# A nanobody against bacterial Ap4A hydrolase: charge and shape at the interface

The chemical problem at this site on bacterial diadenosine tetraphosphate (Ap4A) hydrolase is that it mixes very different surfaces. A stretch rich in glutamates runs into a short, partly hydrophobic strand, while a nearby helix presents nonpolar side chains alongside lysines. A binder has to accommodate both signs of charge and compensate for the water it strips from polar groups.

Target sequence: MKKKECIFCLKKENEFVLENKLAAAFWDAHPVSKGHLLIITKEHKDNFFELDDAEVLAINSLLRAGKKMLLKKYQPAGFNIGINVGKTAGQTVMHCHIHLIPRYLGDVPDPRGGIRKMLPAAHK

Starting nanobody (VHH): QLQLVESGGGLVQAGGSMRLSCAASRNIDEYNFGWHRQAPGKQRELVAKIDQVAALYADSVKGRFTISRDNTKNTVYLQMNSLKVEDTAVYYCAAINIETRKEYWGQGTQVTVSS

Co-folded model of the target and the binder:
Amino acid sequence: MKKKECIFCLKKENEFVLENKLAAAFWDAHPVSKGHLLIITKEHKDNFFELDDAEVLAINSLLRAGKKMLLKKYQPAGFNIGINVGKTAGQTVMHCHIHLIPRYLGDVPDPRGGIRKMLPAAHK
Amino acid sequence: QLQLVESGGGLVQAGGSMRLSCAASRNIDEYNFGWHRQAPGKQRELVAKIDQVAALYADSVKGRFTISRDNTKNTVYLQMNSLKVEDTAVYYCAAINIETRKEYWGQGTQVTVSS
């Protein structure tokens, strides 16, 4: 089911870089790295935990396809894969989307910690 | 400007096979492709599409038609098997640039399936 007010439901076929039956991938409009992809379900689901098993498999298939395409196109040295679930975790579009973010040698001074850096240490 | 030229159409008996080709005027690495068809008096419909990795098919042709691409030859193919009279149509090749989203269309090739 699609919702008329959802900007991801309104995505047209010519915006899809990759797709399968249940999912599609397109370039992030505000990429944090060269080749940053968003992967969405074609049907409107609010977040990742609302997906059925077939949708989860379709997303995983596009993650693997996206990795393969990005390796060929840009030769990244690594990837971060992330999902923001809920407003408190930073989800701003309530249509399930997965970030596939290519990483390149030297793109930050110290990449250690990766995803853990989303919550900086508390100080007094 | 990408130019697309379809070929391989013609007359074929029901149950037969035919392969359509879509030759592109330049490298196709950055393009996704589709085959569409338009039967007399009907709207144009998607038959098959192919992206950088995989293909998708309309239900009416699944199992009978195969889309493929050869990037080294800048060519996309539609292999059509077990042809039916209802497959009679003009077949169009379409391309979409994955970065600009601009669409390009060929002029079409006629496929006629006789009973």
């Amino acid at each position: 089911m699609k919702k008329k007010e959802c900007i991801f439901c309104l995505k047209k076929e010519n915006e899809f870089v990759l797709e399968n039956k249940l999912a599609a991938a397109f370039w992030d409009a505000h990429p944090v790295s060269k080749g940053h992809l968003l992967i969405i379900t074609k049907e409107h689901k609010d977040n990742f935990f609302e997906l059925d098993d077939a949708e989860v498999l379709a997303i995983n298939s596009l993650l693997r396809a996206g990795k393969k395409m990005l390796l060929k196109k840009y030769q990244p040295a690594g990837f971060n894969i992330g999902i923001n679930v809920g407003k408190t975790a930073g989800q701003t579009v309530m249509h399930c989307h997965i970030h596939l973010i290519p990483r390149y040698l030297g793109d930050v001074p110290d990449p250690r910690g990766g995803i853990r850096k989303m919550l900086p240490a508390a100080h007094k | 400007q990408l130019q697309l030229v379809e070929s391989g159409g013609g007359l074929v008996q029901a149950g037969g096979s035919m392969r359509l080709s879509c030759a592109a005027s330049r490298n196709i690495d950055e393009y996704n492709f589709g085959w569409h068809r338009q039967a007399p008096g009907k709207q144009r419909e998607l038959v098959a599409k192919i992206d950088q990795v995989a293909a998708l098919y309309a239900d009416s042709v699944k199992g009978r038609f195969t889309i493929s691409r050869d990037n080294t030859k800048n060519t996309v193919y539609l292999q059509m098997n077990s042809l039916k009279v209802e497959d009679t149509a003009v077949y169009y090749c379409a391309a979409i640039n994955i970065e600009t989203r601009k669409e390009y269309w060929g002029q079409g090739t006629q496929v006629t399936v006789s009973s």

Every structure and binding outcome here is a computational prediction, not a measurement. Residues are numbered sequentially along each chain, without an antibody numbering scheme. Mutations are always in the nanobody, and each variant is made from, and compared with, the best design so far, called the reference.

## CDR3 and the neighbouring CDR1

Mutating Glu99 to Ile in CDR3 is predicted to be very damaging. The glutamate forms a salt bridge with target Lys73, and with isoleucine the model finds no reliable placement for the nanobody. A plausible reading is that this short, branched side chain gives up the charge pair without supplying enough packing in return.

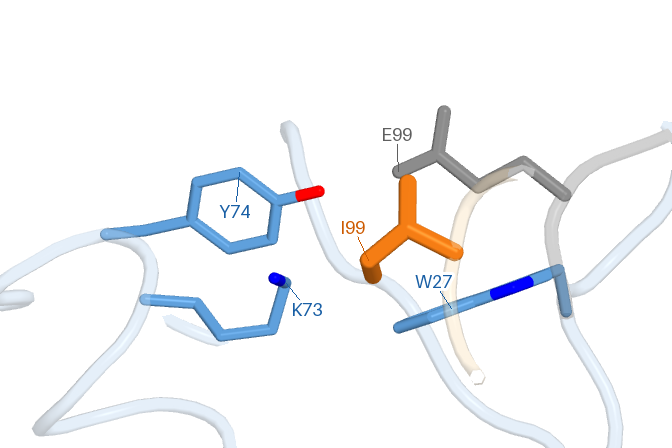
Glu99 to Ile beside target Trp27, Lys73 and Tyr74, with the old side chain in gray, the new one in orange and target residues in blue. These views use one predicted model apiece and draw its polar contacts as dashes; the text goes by what most predictions agree on, which may be fewer bonds.

Next door, Ile98 to Phe gives a poorer predicted binder. Ile98 rests against target Val17, and its backbone hydrogen-bonds to target Trp27. The variant's binding geometry is uncertain, but a rigid ring may fit this spot badly and disturb the backbone pairing.

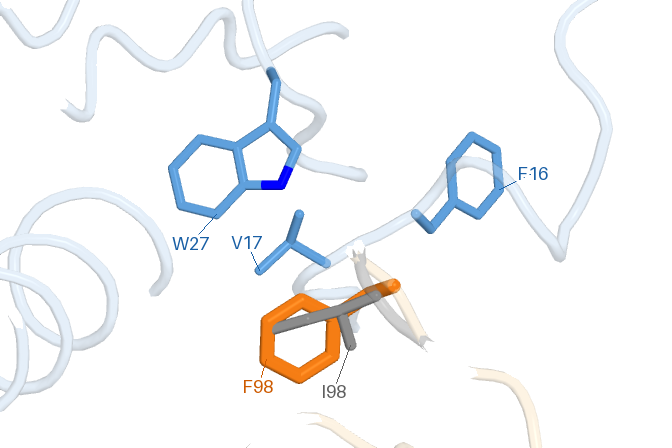
Ile98 to Phe, with target Phe16, Val17 and Trp27.

With Glu99 to Lys, the nanobody is far less likely to bind, by the model. An acid that pairs with target Lys73 becomes a base, and no convincing complex emerges. Repulsion between the two lysines is the natural inference.

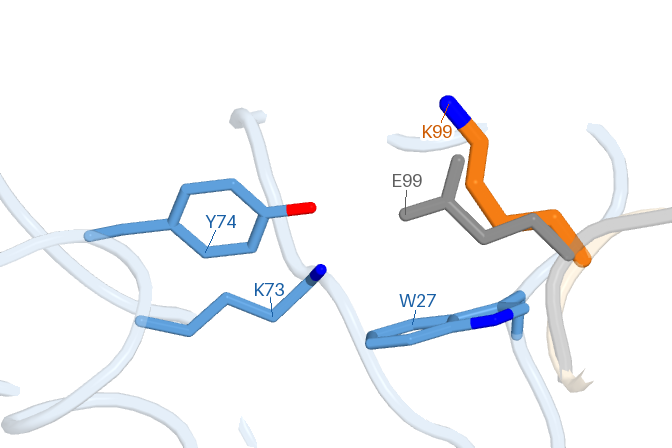
Glu99 to Lys, overlaid on the reference pose, near target Trp27, Lys73 and Tyr74.

Combining Glu30 to Gln in CDR1 with Arg101 to His in CDR3 is predicted to be very harmful. In the reference, Glu30 pairs with target Lys73, while Arg101 lies against target Asn14 and Glu15, forming a backbone hydrogen bond to the former and a salt bridge to the latter. The variant cannot be placed with confidence. Losing charge pairs on both sides of the site could explain this, though the two effects cannot be separated.

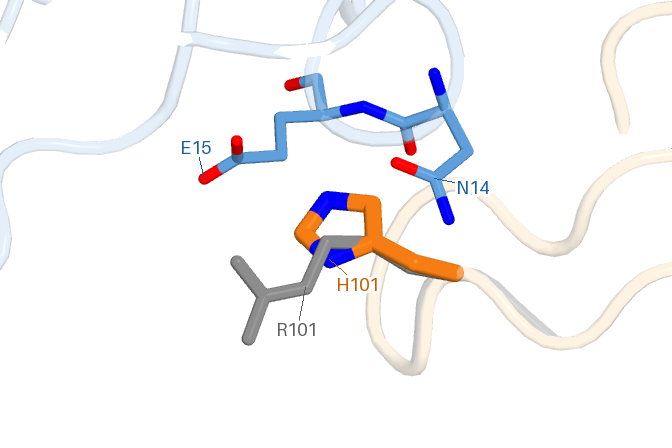
Arg101 to His, overlaid on the reference pose, with target Asn14 and Glu15.

## CDR2 along the target strand

Leu56 to Ser makes a much poorer predicted binder. The leucine covers target Glu19 and Asn20, where the strand turns into a loop, and without it the model settles on no clear arrangement. Serine is probably too small to provide that cover, since even polar target residues have carbon surfaces to pack against.

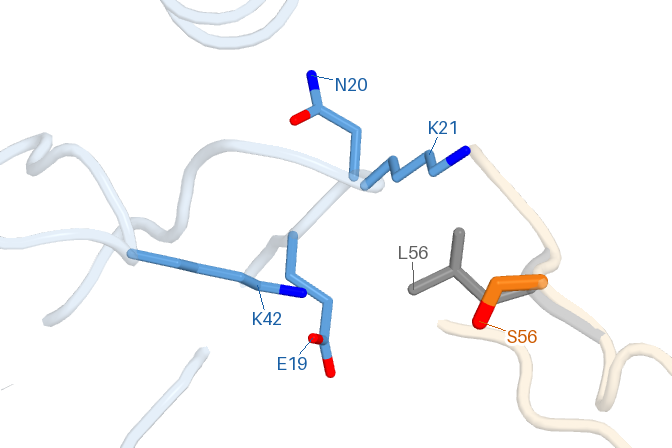
Leu56 to Ser on the reference pose, with target Glu19, Asn20, Lys21 and Lys42.

Gln52 to Leu is predicted to be tolerated, with essentially no change. Glutamine touches target Leu18 and Met69, whereas leucine keeps only the methionine contact. Extra hydrophobicity brings no evident benefit here, and the reference retains Gln52.

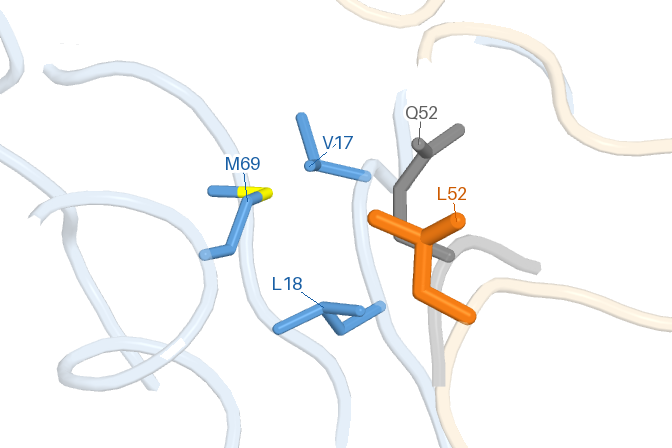
Gln52 to Leu, facing target Val17, Leu18 and Met69.

Changing Leu56 to Phe leaves the nanobody less likely to bind, by the model. Leucine's contacts with target Glu19 and Asn20 give way to an uncertain complex. The penalty is smaller than for serine, which suggests that nonpolar bulk counts for something but that leucine's shape fits better.

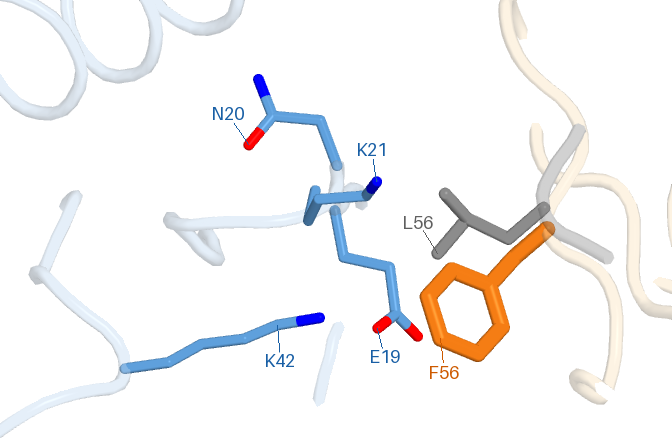
Leu56 to Phe, beside target Glu19, Asn20, Lys21 and Lys42.

Asp51 to Asn is predicted to be highly advantageous, and this variant becomes the reference. The local contacts stay the same: either residue sits against target Leu18 and hydrogen-bonds to the backbone of target Glu19. Elsewhere, nanobody Asp29 gains a salt bridge to target Lys72, and nanobody Val53 and Ala54 now reach target Leu62 and Asn20, respectively.

The likely explanation is charge. A neutral amide is cheaper to bury than a carboxylate, especially near an acidic stretch, and it can donate hydrogen bonds as well as accept them. That may let the whole nanobody seat more closely.

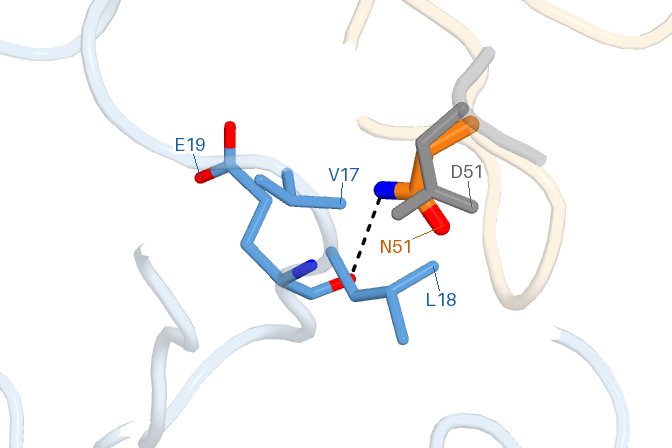
Asp51 to Asn, against target Val17, Leu18 and Glu19.

## The loops around the acidic stretch

On the Asn51 reference, Gln52 to Val together with Arg101 to Tyr yields a much poorer predicted binder. Gln52 now only grazes target Leu18 and Met69, and valine just brushes Leu18. Arg101 hydrogen-bonds to the target backbone at Asn14 and Phe16 and leans on Glu15. Tyrosine instead bonds to the backbone of target Glu15 and lies against that residue and Trp27. The larger rearrangement makes position 101 the likelier cause, but valine may contribute.

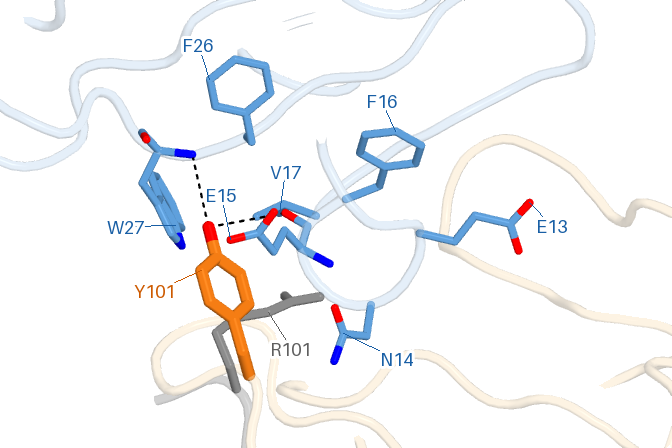
Arg101 to Tyr, with target Glu13 through Val17, Phe26 and Trp27.

Asn32 to Arg in CDR1, paired with Lys49 to Asn in CDR2, is predicted to be severely damaging. Asn32 hydrogen-bonds to the backbone of target Phe16 and Val17, and Lys49 forms salt bridges with target Glu13 and Glu19. No dependable complex is obtained for the pair. Arginine may be too long for the close backbone contact, while asparagine at 49 has no charge to offer the glutamates.

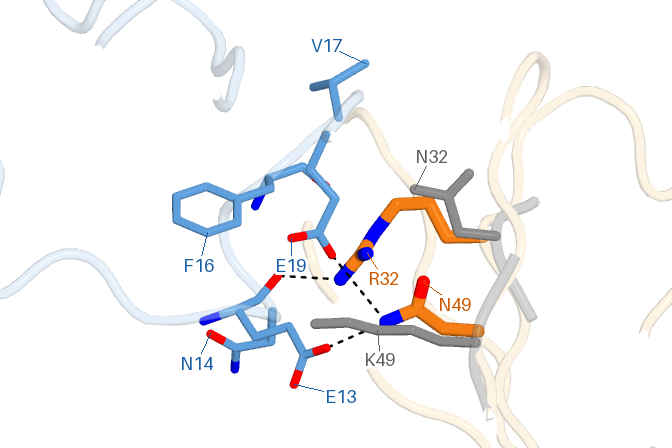
Asn32 to Arg and Lys49 to Asn, near target Glu13, Asn14, Phe16, Val17 and Glu19.

The variant carrying Asn51 to Ser and Arg101 to Gly is far less likely to bind, by the model. Both original side chains hydrogen-bond to the target backbone, Asn51 at Glu19 and Arg101 at Asn14 and Phe16. Serine has less reach and glycine has no side chain, so both attachments may be lost, although the modelled complex is too uncertain to tell.

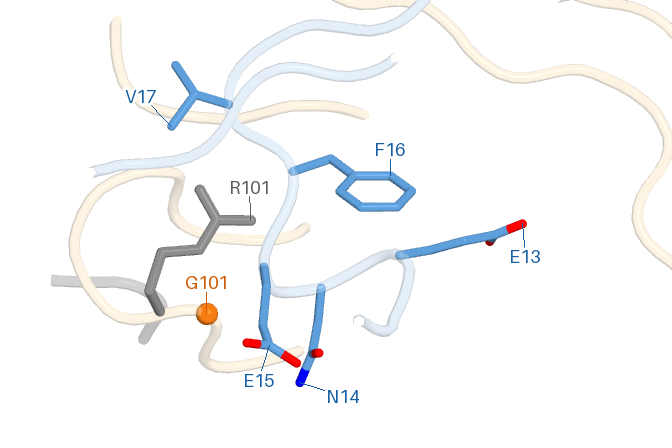
Arg101 to Gly, alongside target Glu13 through Val17.

Ala54 to His with Leu56 to Asn is predicted to be very harmful. In the reference, these residues cover target Asn20 and, through the leucine, Glu19. The variant has no well-defined binding mode. A polar residue at 56 echoes the serine result, and histidine could also crowd the space that alanine fills.

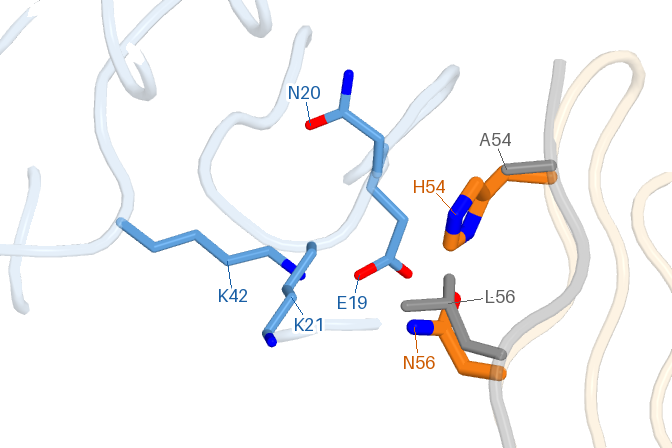
Ala54 to His and Leu56 to Asn, with target Glu19, Asn20, Lys21 and Lys42.

Mutating Asn51 to Leu and Glu103 to Gly produces a far poorer predicted binder. Asn51 engages target Leu18 and the Glu19 backbone, whereas Glu103 in CDR3 only skims target Asn14. The new contacts cannot be read reliably. Leucine's inability to make a side-chain hydrogen bond is a reasonable suspect, but glycine might also loosen CDR3.

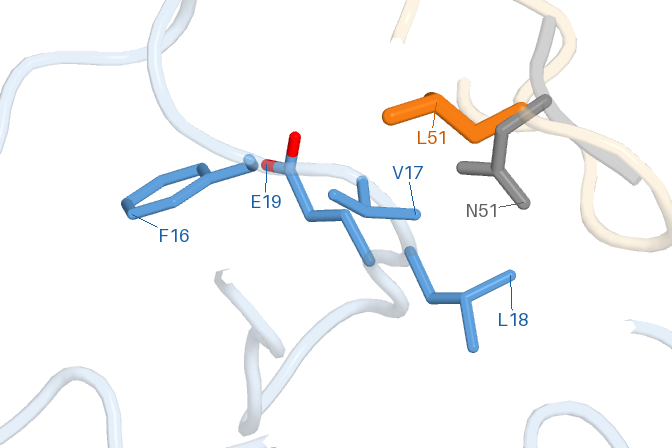
Asn51 to Leu, next to target Phe16 through Glu19.

Lys49 to Arg with Gln52 to Arg is predicted to be helpful, and both mutations enter the reference. Lys49 forms salt bridges with target Glu13 and Glu19. Arg49 lies against both and keeps the bridge to Glu19, although it comes close to the like charge of target Lys42. Arg52 turns glancing contacts with target Leu18 and Met69 into fuller packing.

Nanobody Asn51 also gains packing against target Glu19, while nanobody Val53 loses target Ala65. The longer side chains seem to fill the interface better, but neither mutation can be credited alone.

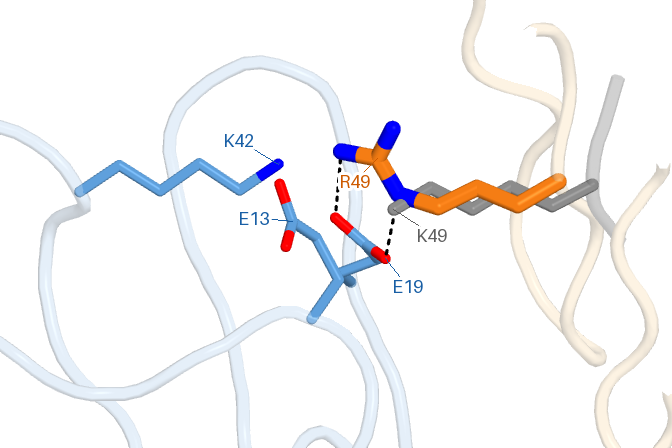
Lys49 to Arg, among target Glu13, Glu19 and Lys42.

Taking Arg49 back to Lys while changing Ala54 to Ser makes binding less likely, by the model. Lysine bridges both target Glu13 and Glu19 again, and serine exchanges alanine's contact with target Asn20 for a hydrogen bond to the Glu19 backbone. Nanobody Leu56 picks up target Asn20, but Asn51 loses its packing on target Glu19, and Glu99 loses a salt bridge that it makes to target Lys34 in the reference. New polar contacts evidently do not guarantee a better prediction.

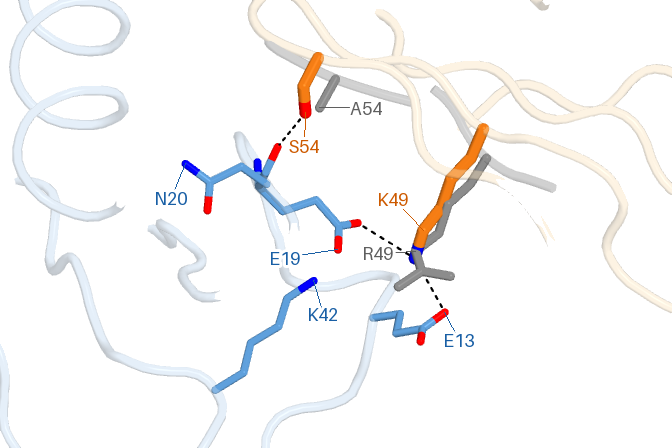
Arg49 to Lys and Ala54 to Ser, with target Glu13, Glu19, Asn20 and Lys42.

Asn51 to Tyr is predicted to be strongly damaging. Asparagine fits against target Leu18 and Glu19 while bonding to the strand's backbone, and tyrosine leaves the model without a trustworthy complex. The ring is probably too large for such a close approach.

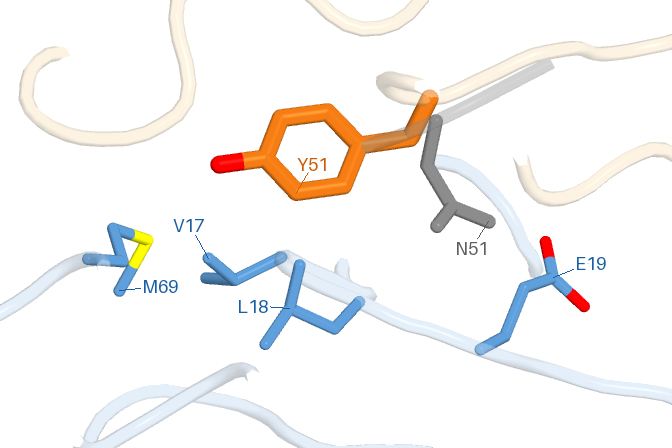
Asn51 to Tyr on the reference pose, with target Val17, Leu18, Glu19 and Met69.

Arg49 to Lys combined with Leu56 to Phe gives a much poorer predicted binder. Lysine forms salt bridges with target Glu13 and Glu19 but lacks arginine's packing. Phenylalanine touches target Glu19 and Asn20, where this reference's leucine touches only Glu19. Meanwhile, nanobody Asn51 and Ala54 lose their packing on target Glu19 and Asn20, and nanobody Glu103 loses a hydrogen bond to target Asn14. The ring may displace its neighbours, consistent with its earlier penalty, though lysine may share the blame.

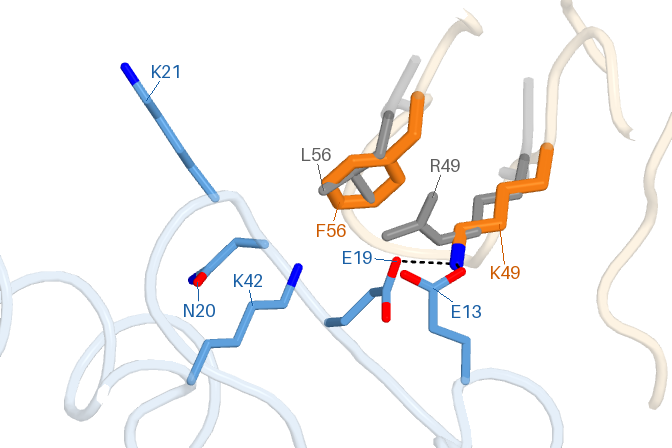
Arg49 to Lys and Leu56 to Phe, near target Glu13, Glu19, Asn20, Lys21 and Lys42.

## The helix bearing target Met69 and Lys73

Glu99 to Phe makes a better predicted binder and is carried forward. In the reference, glutamate forms salt bridges with target Lys34 and Lys73 and a hydrogen bond with Tyr74. Phenylalanine replaces these with packing against target Trp27, Met69, Lys73 and Tyr74. Nanobody Glu30 also gains packing against target Lys73, and nanobody Arg101 shifts from target Glu15 to Trp27.

This patch appears to suit an aromatic ring well enough to repay the lost charge pairs, perhaps because Glu30 still provides the lysine with a partner. Isoleucine may lack the necessary reach and flat face, although its result comes from the starting design.

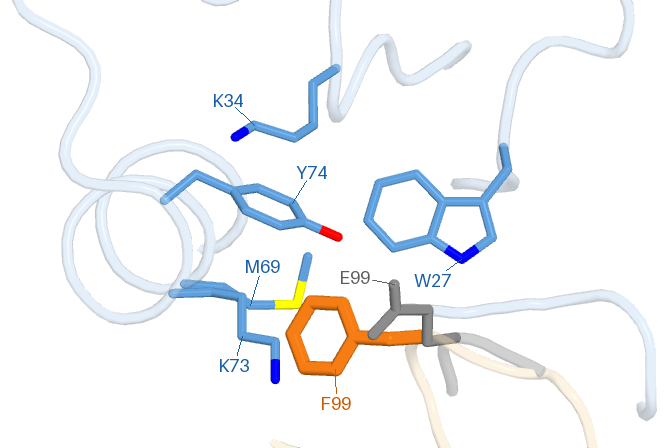
Glu99 to Phe, surrounded by target Trp27, Lys34, Met69, Lys73 and Tyr74.

Asp29 to Leu in CDR1 with Arg52 to Ala in CDR2 is predicted to be harmless but no improvement, so the reference stands. Asp29's salt bridge to target Lys72 becomes a faint touch. Arg52's contact with target Met69 disappears, leaving alanine just within reach of target Leu18, and nanobody Val53 loses its own contact with that leucine. These losses do not explain the unchanged outcome, but they suggest that some visible contacts contribute little.

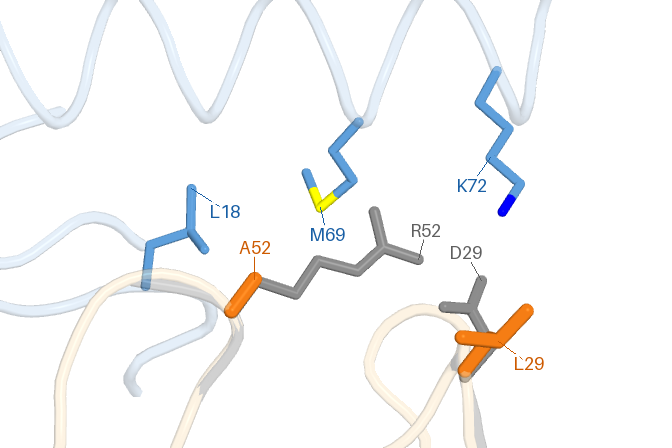
Asp29 to Leu and Arg52 to Ala, with target Leu18, Met69 and Lys72.

## The interface as a whole

The best design in the series carries Lys49 to Arg, Asp51 to Asn, Gln52 to Arg and Glu99 to Phe. It is a far better predicted binder than the start, and its interface is modelled with confidence.

Final sequence: QLQLVESGGGLVQAGGSMRLSCAASRNIDEYNFGWHRQAPGKQRELVARINRVAALYADSVKGRFTISRDNTKNTVYLQMNSLKVEDTAVYYCAAINIFTRKEYWGQGTQVTVSS

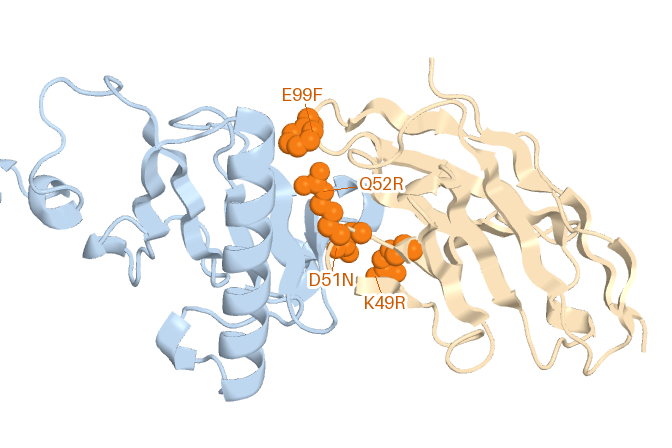
The final complex, with the target in pale blue, the nanobody in pale orange and the side chains that differ from the start as orange spheres.

The predictions favor a binder that meets the target strand's backbone with small, neutral amides. Nanobody Asn51 is the clearest case, and Asn32 plays a similar role on less direct evidence. Around them, the preferred packing residues are leucine at 56 and isoleucine at 98, with phenylalanine at 99 against target Trp27, Met69, Lys73 and Tyr74.

Arginines at nanobody positions 49 and 101 are favored along the acidic stretch, as is Glu30 opposite target Lys73, although these preferences all come from paired mutations. Nanobody positions 29 and 52 look more permissive.

On the binder, the predictions argue against an acid or a large ring at 51, serine or phenylalanine at 56, phenylalanine at 98, and lysine or isoleucine at 99. Overall, they favor a close, uncharged fit against the strand's backbone, with aromatic bulk placed where the target offers a broad patch to receive it.